Designing a minibinder against a bacterial ribonuclease

The target is a ribonuclease, an RNA-cleaving enzyme, from Pseudomonadota, and the sequence used may be a single domain of it. The site centres on a loop rich in proline, aromatic residues and arginine.

Target sequence: MLTRHFRIFALLLLLLGASGAEARGFFDWGRSEDSATIAAASLPAEAREALGLIRQGGPFPYRRDGITFQNREKRLPEAASGYYREYTVTTPGSRDRGARRIISGGRPPAVFYYSDDHYRTFRRIQD

Starting minibinder, 65 residues long: PLPFSRAELIERIRALFNSIPLSDDEGDAAYRPYYRAMRRMDQRELSDLYYRLLAEVERARRERQ

This is the structural model for those sequences.
């Protein structure tokens, strides 16, 4: 009954996936208007570890992990106050927190963004 | 039954560290040993830790006033 809809949906995803991977290697024509994306498997090991901790609810290695991210520069989609939370991604060898962050959105967390430049740019994390 | 779940206790302990007026680097240095320990603690151990830390934070706050 439901399998027919899933088969059609899966075929569309296969076509987009194959084309999108090759085409994106040459052009970044959508990055200025949309958030860029990054595959979870392509994240630094420390970012993948932080993502796992966020999904399981801690405990977190930095005392301010999980506080509200205000999105004051509006670089992420608009949302109600408290929708976004920030988490530190460890920078190996750094004595301070560094510039690496993950921002989660939703309760439970449903969307994730990675920044390695202290919130100047974001990439949406994809599984 | 204990009044707070494991997850609630972890959040409360982290909030205690956020209540201390330290720089981010000093605060994280103080917090990191507790982070490592908490990963291996059950609910009872976390409860004991929380109330010990709460008492210390409250004592320090009184001494500043």

At the outset, the binder's first two helices and their connecting loop meet the target stretch from Pro59 to Asp65, along with target Arg97. The structures and binding outcomes described here are all computed, and none is measured. Each round makes its replacements in the best design so far, called the parent.

1. What does Arg61→Lys in the binder's third helix do? It is predicted to be neutral, and the parent stays. Neither side chain makes a lasting contact with the target, and both are positive, so the interface presumably sees little difference.

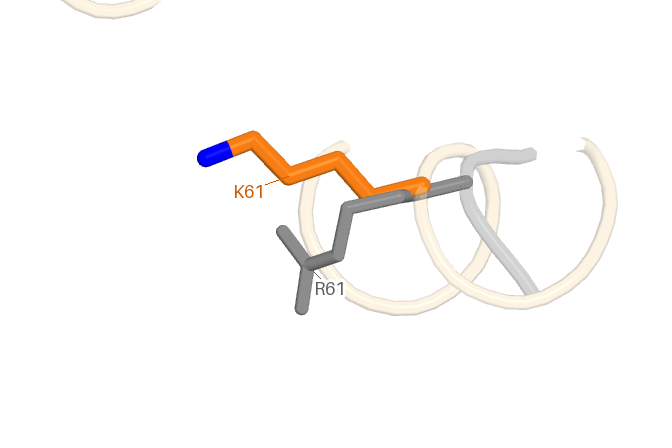
Arg61→Lys, with the old side chain gray and the new one orange; target residues, blue in close-ups, are too distant to be drawn here. In every panel, a dashed line is a polar contact in that particular model; some don't hold up in repeat predictions, and the text doesn't count them.

2. How does Asn18→Glu in the first helix fare? The modelled interface improves, and this design becomes the parent. Asn18 hydrogen-bonds to target Arg63, including its backbone, and rests against target Arg63 and Arg64. Glu18 has a backbone hydrogen bond to Arg63, lies against target Arg64 and Ile67, and forms a salt bridge with Arg64. The new charge pair plausibly accounts for the gain in this parent.

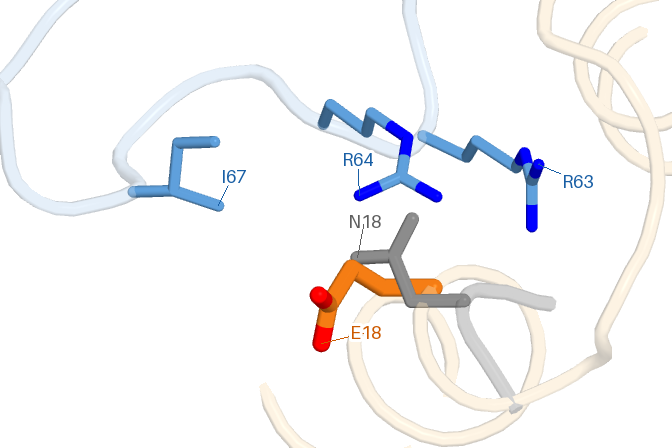
Asn18→Glu beside target Arg63, Arg64 and Ile67.

3. What follows from Phe17→Leu, one position earlier? Computed binding goes down sharply, so Phe17 stays. Phenylalanine lies against target Arg63 while its backbone hydrogen-bonds to the same residue, whereas the leucine variant cannot be placed reliably on the target. A flat aromatic ring may support the arginine in a way that a smaller, branched side chain cannot.

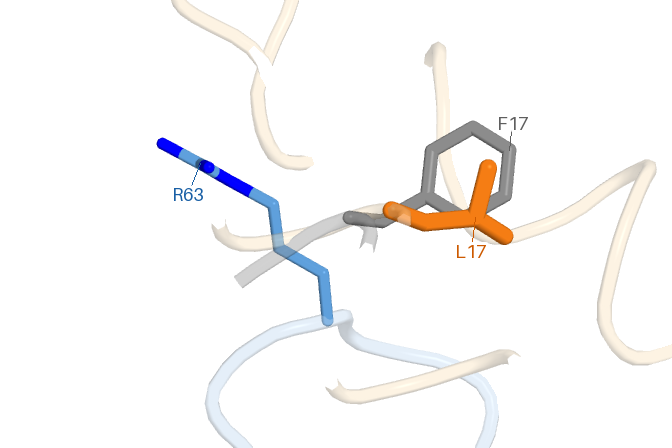
Phe17→Leu, overlaid on the parent's pose, with target Arg63.

4. What happens when Gly27→Asp and Arg39→Trp are made together in the second helix? The pair is predicted to be strongly deleterious and is dropped. In the parent, Gly27 only grazes target Arg63, and Arg39 rests on target Pro59. The variant has no dependable binding arrangement. Both replacements add bulk near the target loop, so crowding is possible, but neither can be singled out.

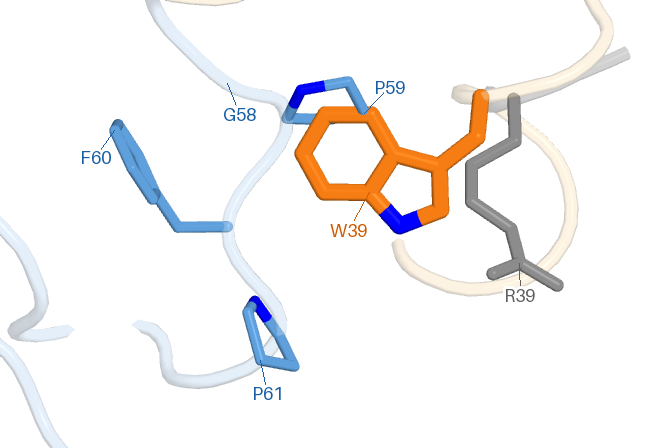
Arg39→Trp, overlaid on the parent's pose, with target Gly58, Pro59, Phe60 and Pro61.

5. How does the design respond to Glu18→Ala in the first helix with Tyr35→Gln in the second? The modelled interface deteriorates, and the parent is kept. Ala18 loses the salt bridge and merely brushes target Arg63 and Arg64, and the binder shifts. Gln35 still meets target Pro59, Phe60 and Pro61, as the tyrosine does, and adds a hydrogen bond to the Pro59 backbone. That bond apparently cannot make up for the lost charge pair, the lost ring, or both.

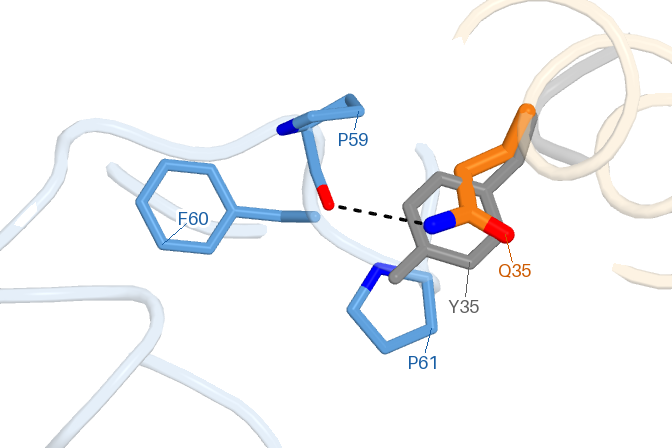
Tyr35→Gln with target Pro59, Phe60 and Pro61, the parent overlaid on the variant's pose.

6. What is the effect of Asp24→Gln at the start of the second helix? Computed binding falls steeply, and Asp24 is retained. The aspartate forms salt bridges with target Arg64 and Arg97, and with glutamine no trustworthy complex emerges. A longer, neutral amide cannot balance these arginines, which suggests that the negative charge is an important anchor.

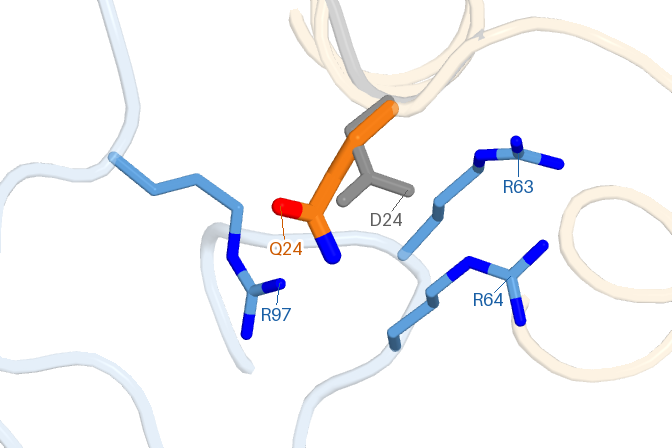
Asp24→Gln, overlaid on the parent's pose, with target Arg63, Arg64 and Arg97.

7. What do Ile20→Phe and Leu22→Tyr do in the binder's connecting loop? Together they are predicted to be deleterious, and neither is kept. Both original residues hydrogen-bond through their backbones to target Arg63, but Phe20 has no stable contact and Tyr22 hardly reaches it. The binder moves, and although its Asp24 gains a salt bridge to Arg63, its Glu18 loses its bonds to target Arg63 and Arg64. One or both rings may disturb the loop shape that presents those backbone groups.

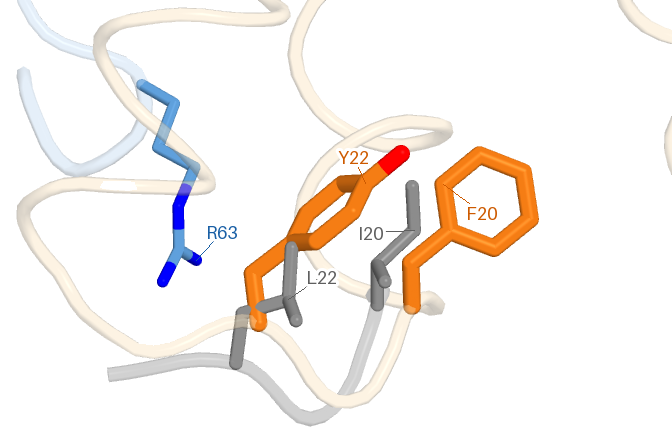
Ile20→Phe and Leu22→Tyr near target Arg63.

8. Where do Ile10→Arg and Phe17→Tyr, both in the first helix, leave the design? Computed binding goes down, and the parent stands. Arg10 rests on target Pro59 as isoleucine does, and Tyr17 keeps both the packing and the backbone hydrogen bond with target Arg63. The contacts do not explain the decline or show which replacement causes it.

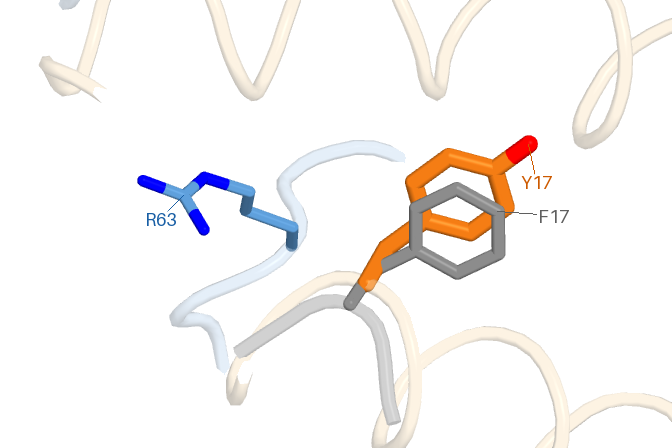
Phe17→Tyr beside target Arg63.

9. What if Phe17→Tyr is paired with Tyr31→Phe in the second helix? The modelled interface deteriorates greatly, and the pair is discarded. In the parent, Phe17 and Tyr31 both flank target Arg63, and Tyr31 also lies against target Pro61 and Tyr62 and hydrogen-bonds to the Phe60 backbone. The variant finds no convincing placement. Since Tyr17 keeps its contacts in round 8, the missing Tyr31 hydroxyl is a reasonable suspect, though its removal is not tested alone.

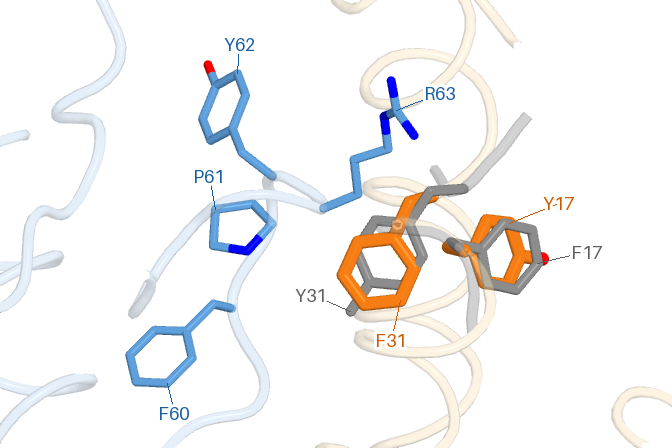
Phe17→Tyr and Tyr31→Phe, overlaid on the parent's pose, with target Phe60, Pro61, Tyr62 and Arg63.

10. What comes of Arg14→Gln in the first helix? Computed binding goes up markedly, making this the new parent. Arg14 lies against target Arg63 and hydrogen-bonds to the backbones of Arg63 and Asp65. Gln14 bonds to the backbones of target Tyr62 and Asp65 and nestles against Phe60 and Arg63. The binder resettles, its Glu11 gaining a salt bridge with target Arg107 and its Ser23 losing a backbone bond to Arg63. A compact, neutral amide probably suits the loop's backbone while removing a positive charge from an arginine-rich neighbourhood.

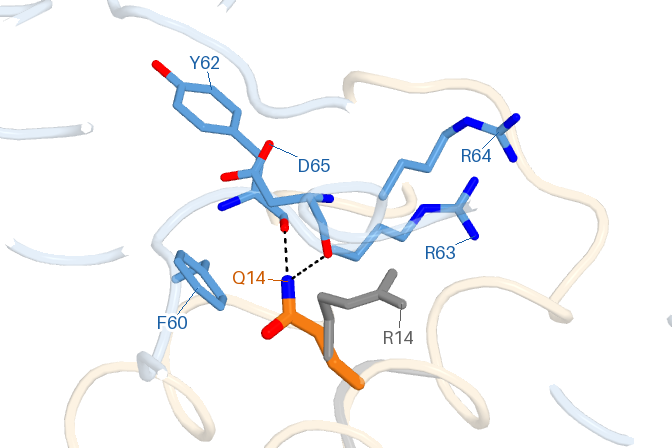
Arg14→Gln with target Phe60, Tyr62, Arg63, Arg64 and Asp65, the parent overlaid on the variant's pose.

11. How does Tyr35→Arg in the second helix compare? It is predicted to be deleterious, so Tyr35 remains. Arg35 keeps the contacts with target Pro59, Phe60 and Pro61 and adds a hydrogen bond to the Pro59 backbone, while binder Gln14 gains one to the target Arg63 backbone. As in round 5, a new hydrogen bond is no guarantee of a gain. This proline-rich patch seems to prefer an aromatic face to a flexible polar chain.

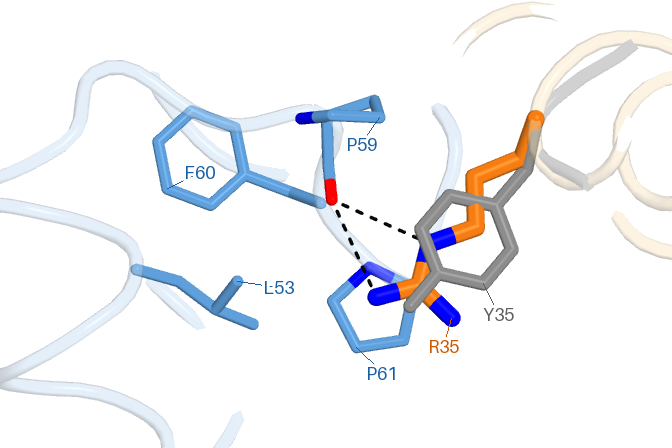
Tyr35→Arg with target Leu53, Pro59, Phe60 and Pro61, the parent overlaid on the variant's pose.

12. What results from Tyr34→Met in the second helix with Glu56→Trp in the third? Computed binding drops a long way, and both are rejected. In the parent, Tyr34 touches target Leu2, His5 and Phe6 and hydrogen-bonds to the backbones of the latter two, while Glu56 meets target Phe9. Neither new residue holds a contact. The binder shifts, and its Phe17 and Ile20 lose backbone bonds to target Arg63, while its Glu18 leaves target Ile67 and gains a salt bridge to Arg63. The disturbance thus appears to spread to the central loop, though either replacement could be responsible.

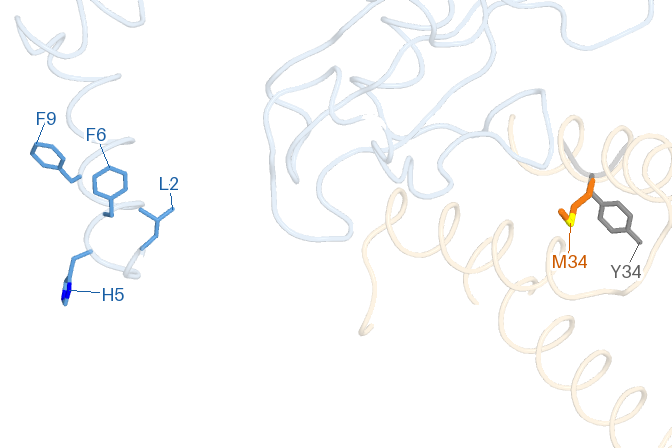
Tyr34→Met with target Leu2, His5, Phe6 and Phe9.

13. What does Arg52→Leu in the third helix bring? The modelled interface is about as good as before, and the parent is unchanged. Arg52 touches target Phe6, whereas leucine makes no persistent contact, so this peripheral interaction seems to contribute little.

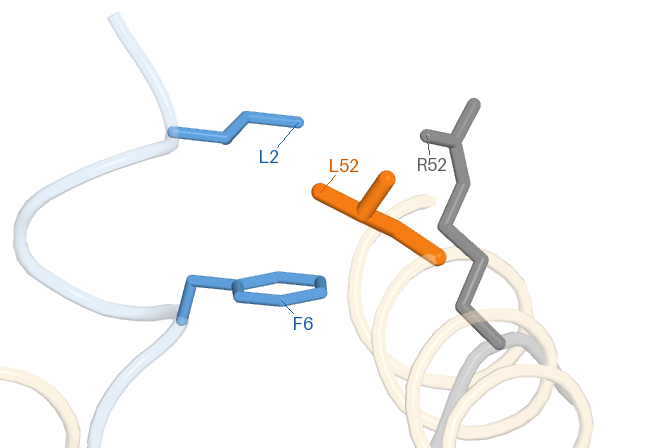
Arg52→Leu with target Leu2 and Phe6.

14. How do Phe17→Glu in the first helix and Arg64→Leu near the binder's end play out? They are predicted to be highly deleterious and are not carried forward. Glu17 keeps the backbone bond to target Arg63 but loses the ring's packing against target Phe9 and Arg63, and binder position 64 loses touch with target Leu16. The binder moves, with its Gln14 gaining a bond to the Arg63 backbone. Round 3 makes the lost ring the likelier cause, without excluding a part for Leu64.

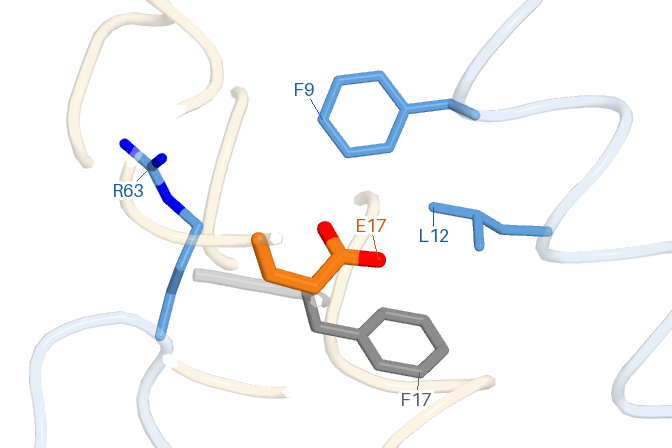
Phe17→Glu with target Phe9, Leu12 and Arg63.

15. What happens with Ala15→Gly and Glu18→Asn in the first helix? The modelled interface improves, and both pass into the new parent. Position 15 has no lasting target contact before or after. Asn18 gives up the salt bridge with target Arg64 and the contact with Ile67, and recovers its original hydrogen bonds to target Arg63. Binder Arg6 and Gln14 also gain bonds to the backbones of target Gly58 and Arg63, respectively. The contrast with round 2 may mean that the preference at position 18 depends on neighbours such as Gln14, or that Gly15 lets the helix adjust; the two replacements are not separated here.

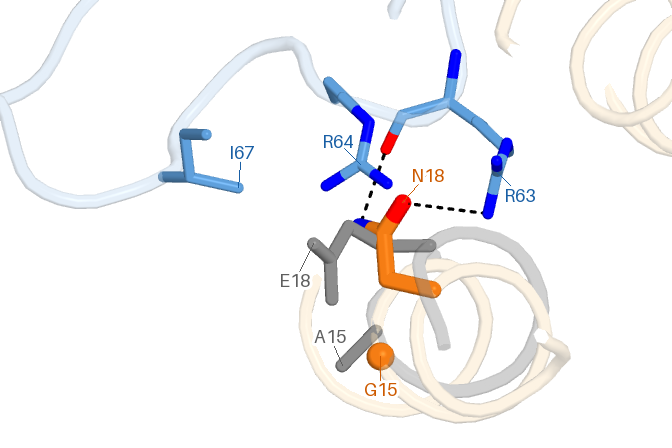
Ala15→Gly and Glu18→Asn with target Arg63, Arg64 and Ile67.

16. What does Arg61→Lys in the third helix do in this parent? Computed binding is essentially level, and Arg61 stays. The arginine only skims target Leu16 and lysine has no regular contact, so there is probably little to lose.

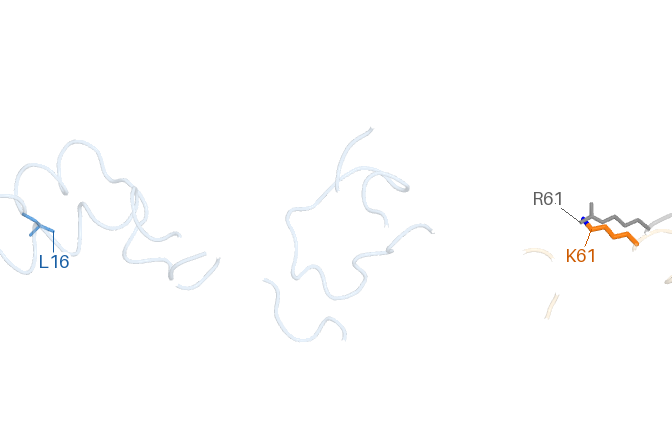
Arg61→Lys near target Leu16.

17. How does Asp28→Asn in the second helix turn out? It is predicted to be neutral, and the parent is retained. Asn28 loses the aspartate's contact with target Tyr62 but preserves the hydrogen bond to the target Arg63 backbone. Hydrogen bonding seems to matter more than charge here, in contrast to binder position 24.

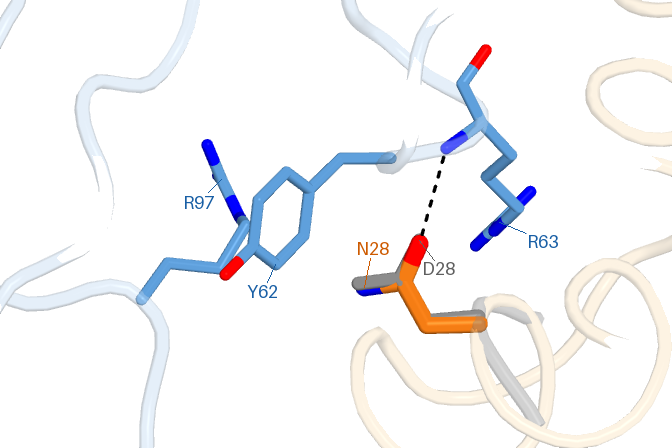
Asp28→Asn with target Tyr62, Arg63 and Arg97.

The best design overall comes from round 15, with a confidently modelled interface and predicted binding far better than at the start. It differs from the starting design only by Arg14→Gln and Ala15→Gly, since position 18 has returned to asparagine.

Final sequence: PLPFSRAELIERIQGLFNSIPLSDDEGDAAYRPYYRAMRRMDQRELSDLYYRLLAEVERARRERQ

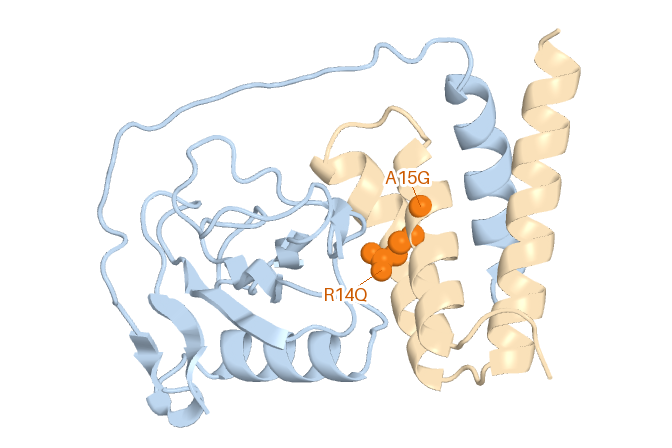
The whole final complex, with the target pale blue, the binder pale orange and the side chains that differ from the start as orange spheres.

The predictions favor a binder that surrounds target Arg63 and hydrogen-bonds to the backbone of its loop. On the binder's first helix, this means a neutral amide at Gln14 and an aromatic ring at Phe17, with asparagine or glutamate at position 18 according to context. On the second, it means an acid at Asp24 for target Arg64 and Arg97, a small hydrogen-bonding side chain at position 28, an aromatic face at Tyr35 for the target's prolines, and probably the hydroxyl of Tyr31. In the final model, binder Glu11 also pairs with target Arg85 and Arg107, and binder Ile20 rests on target Phe9 and Leu12, though neither position is tested alone.

The predictions disfavor removing the ring at binder position 17, neutralizing position 24, and placing arginine at 14 or 35. On the weaker evidence of paired replacements, they also argue against added bulk at 20 and 22 or at 27 and 39, and against methionine at 34 combined with tryptophan at 56.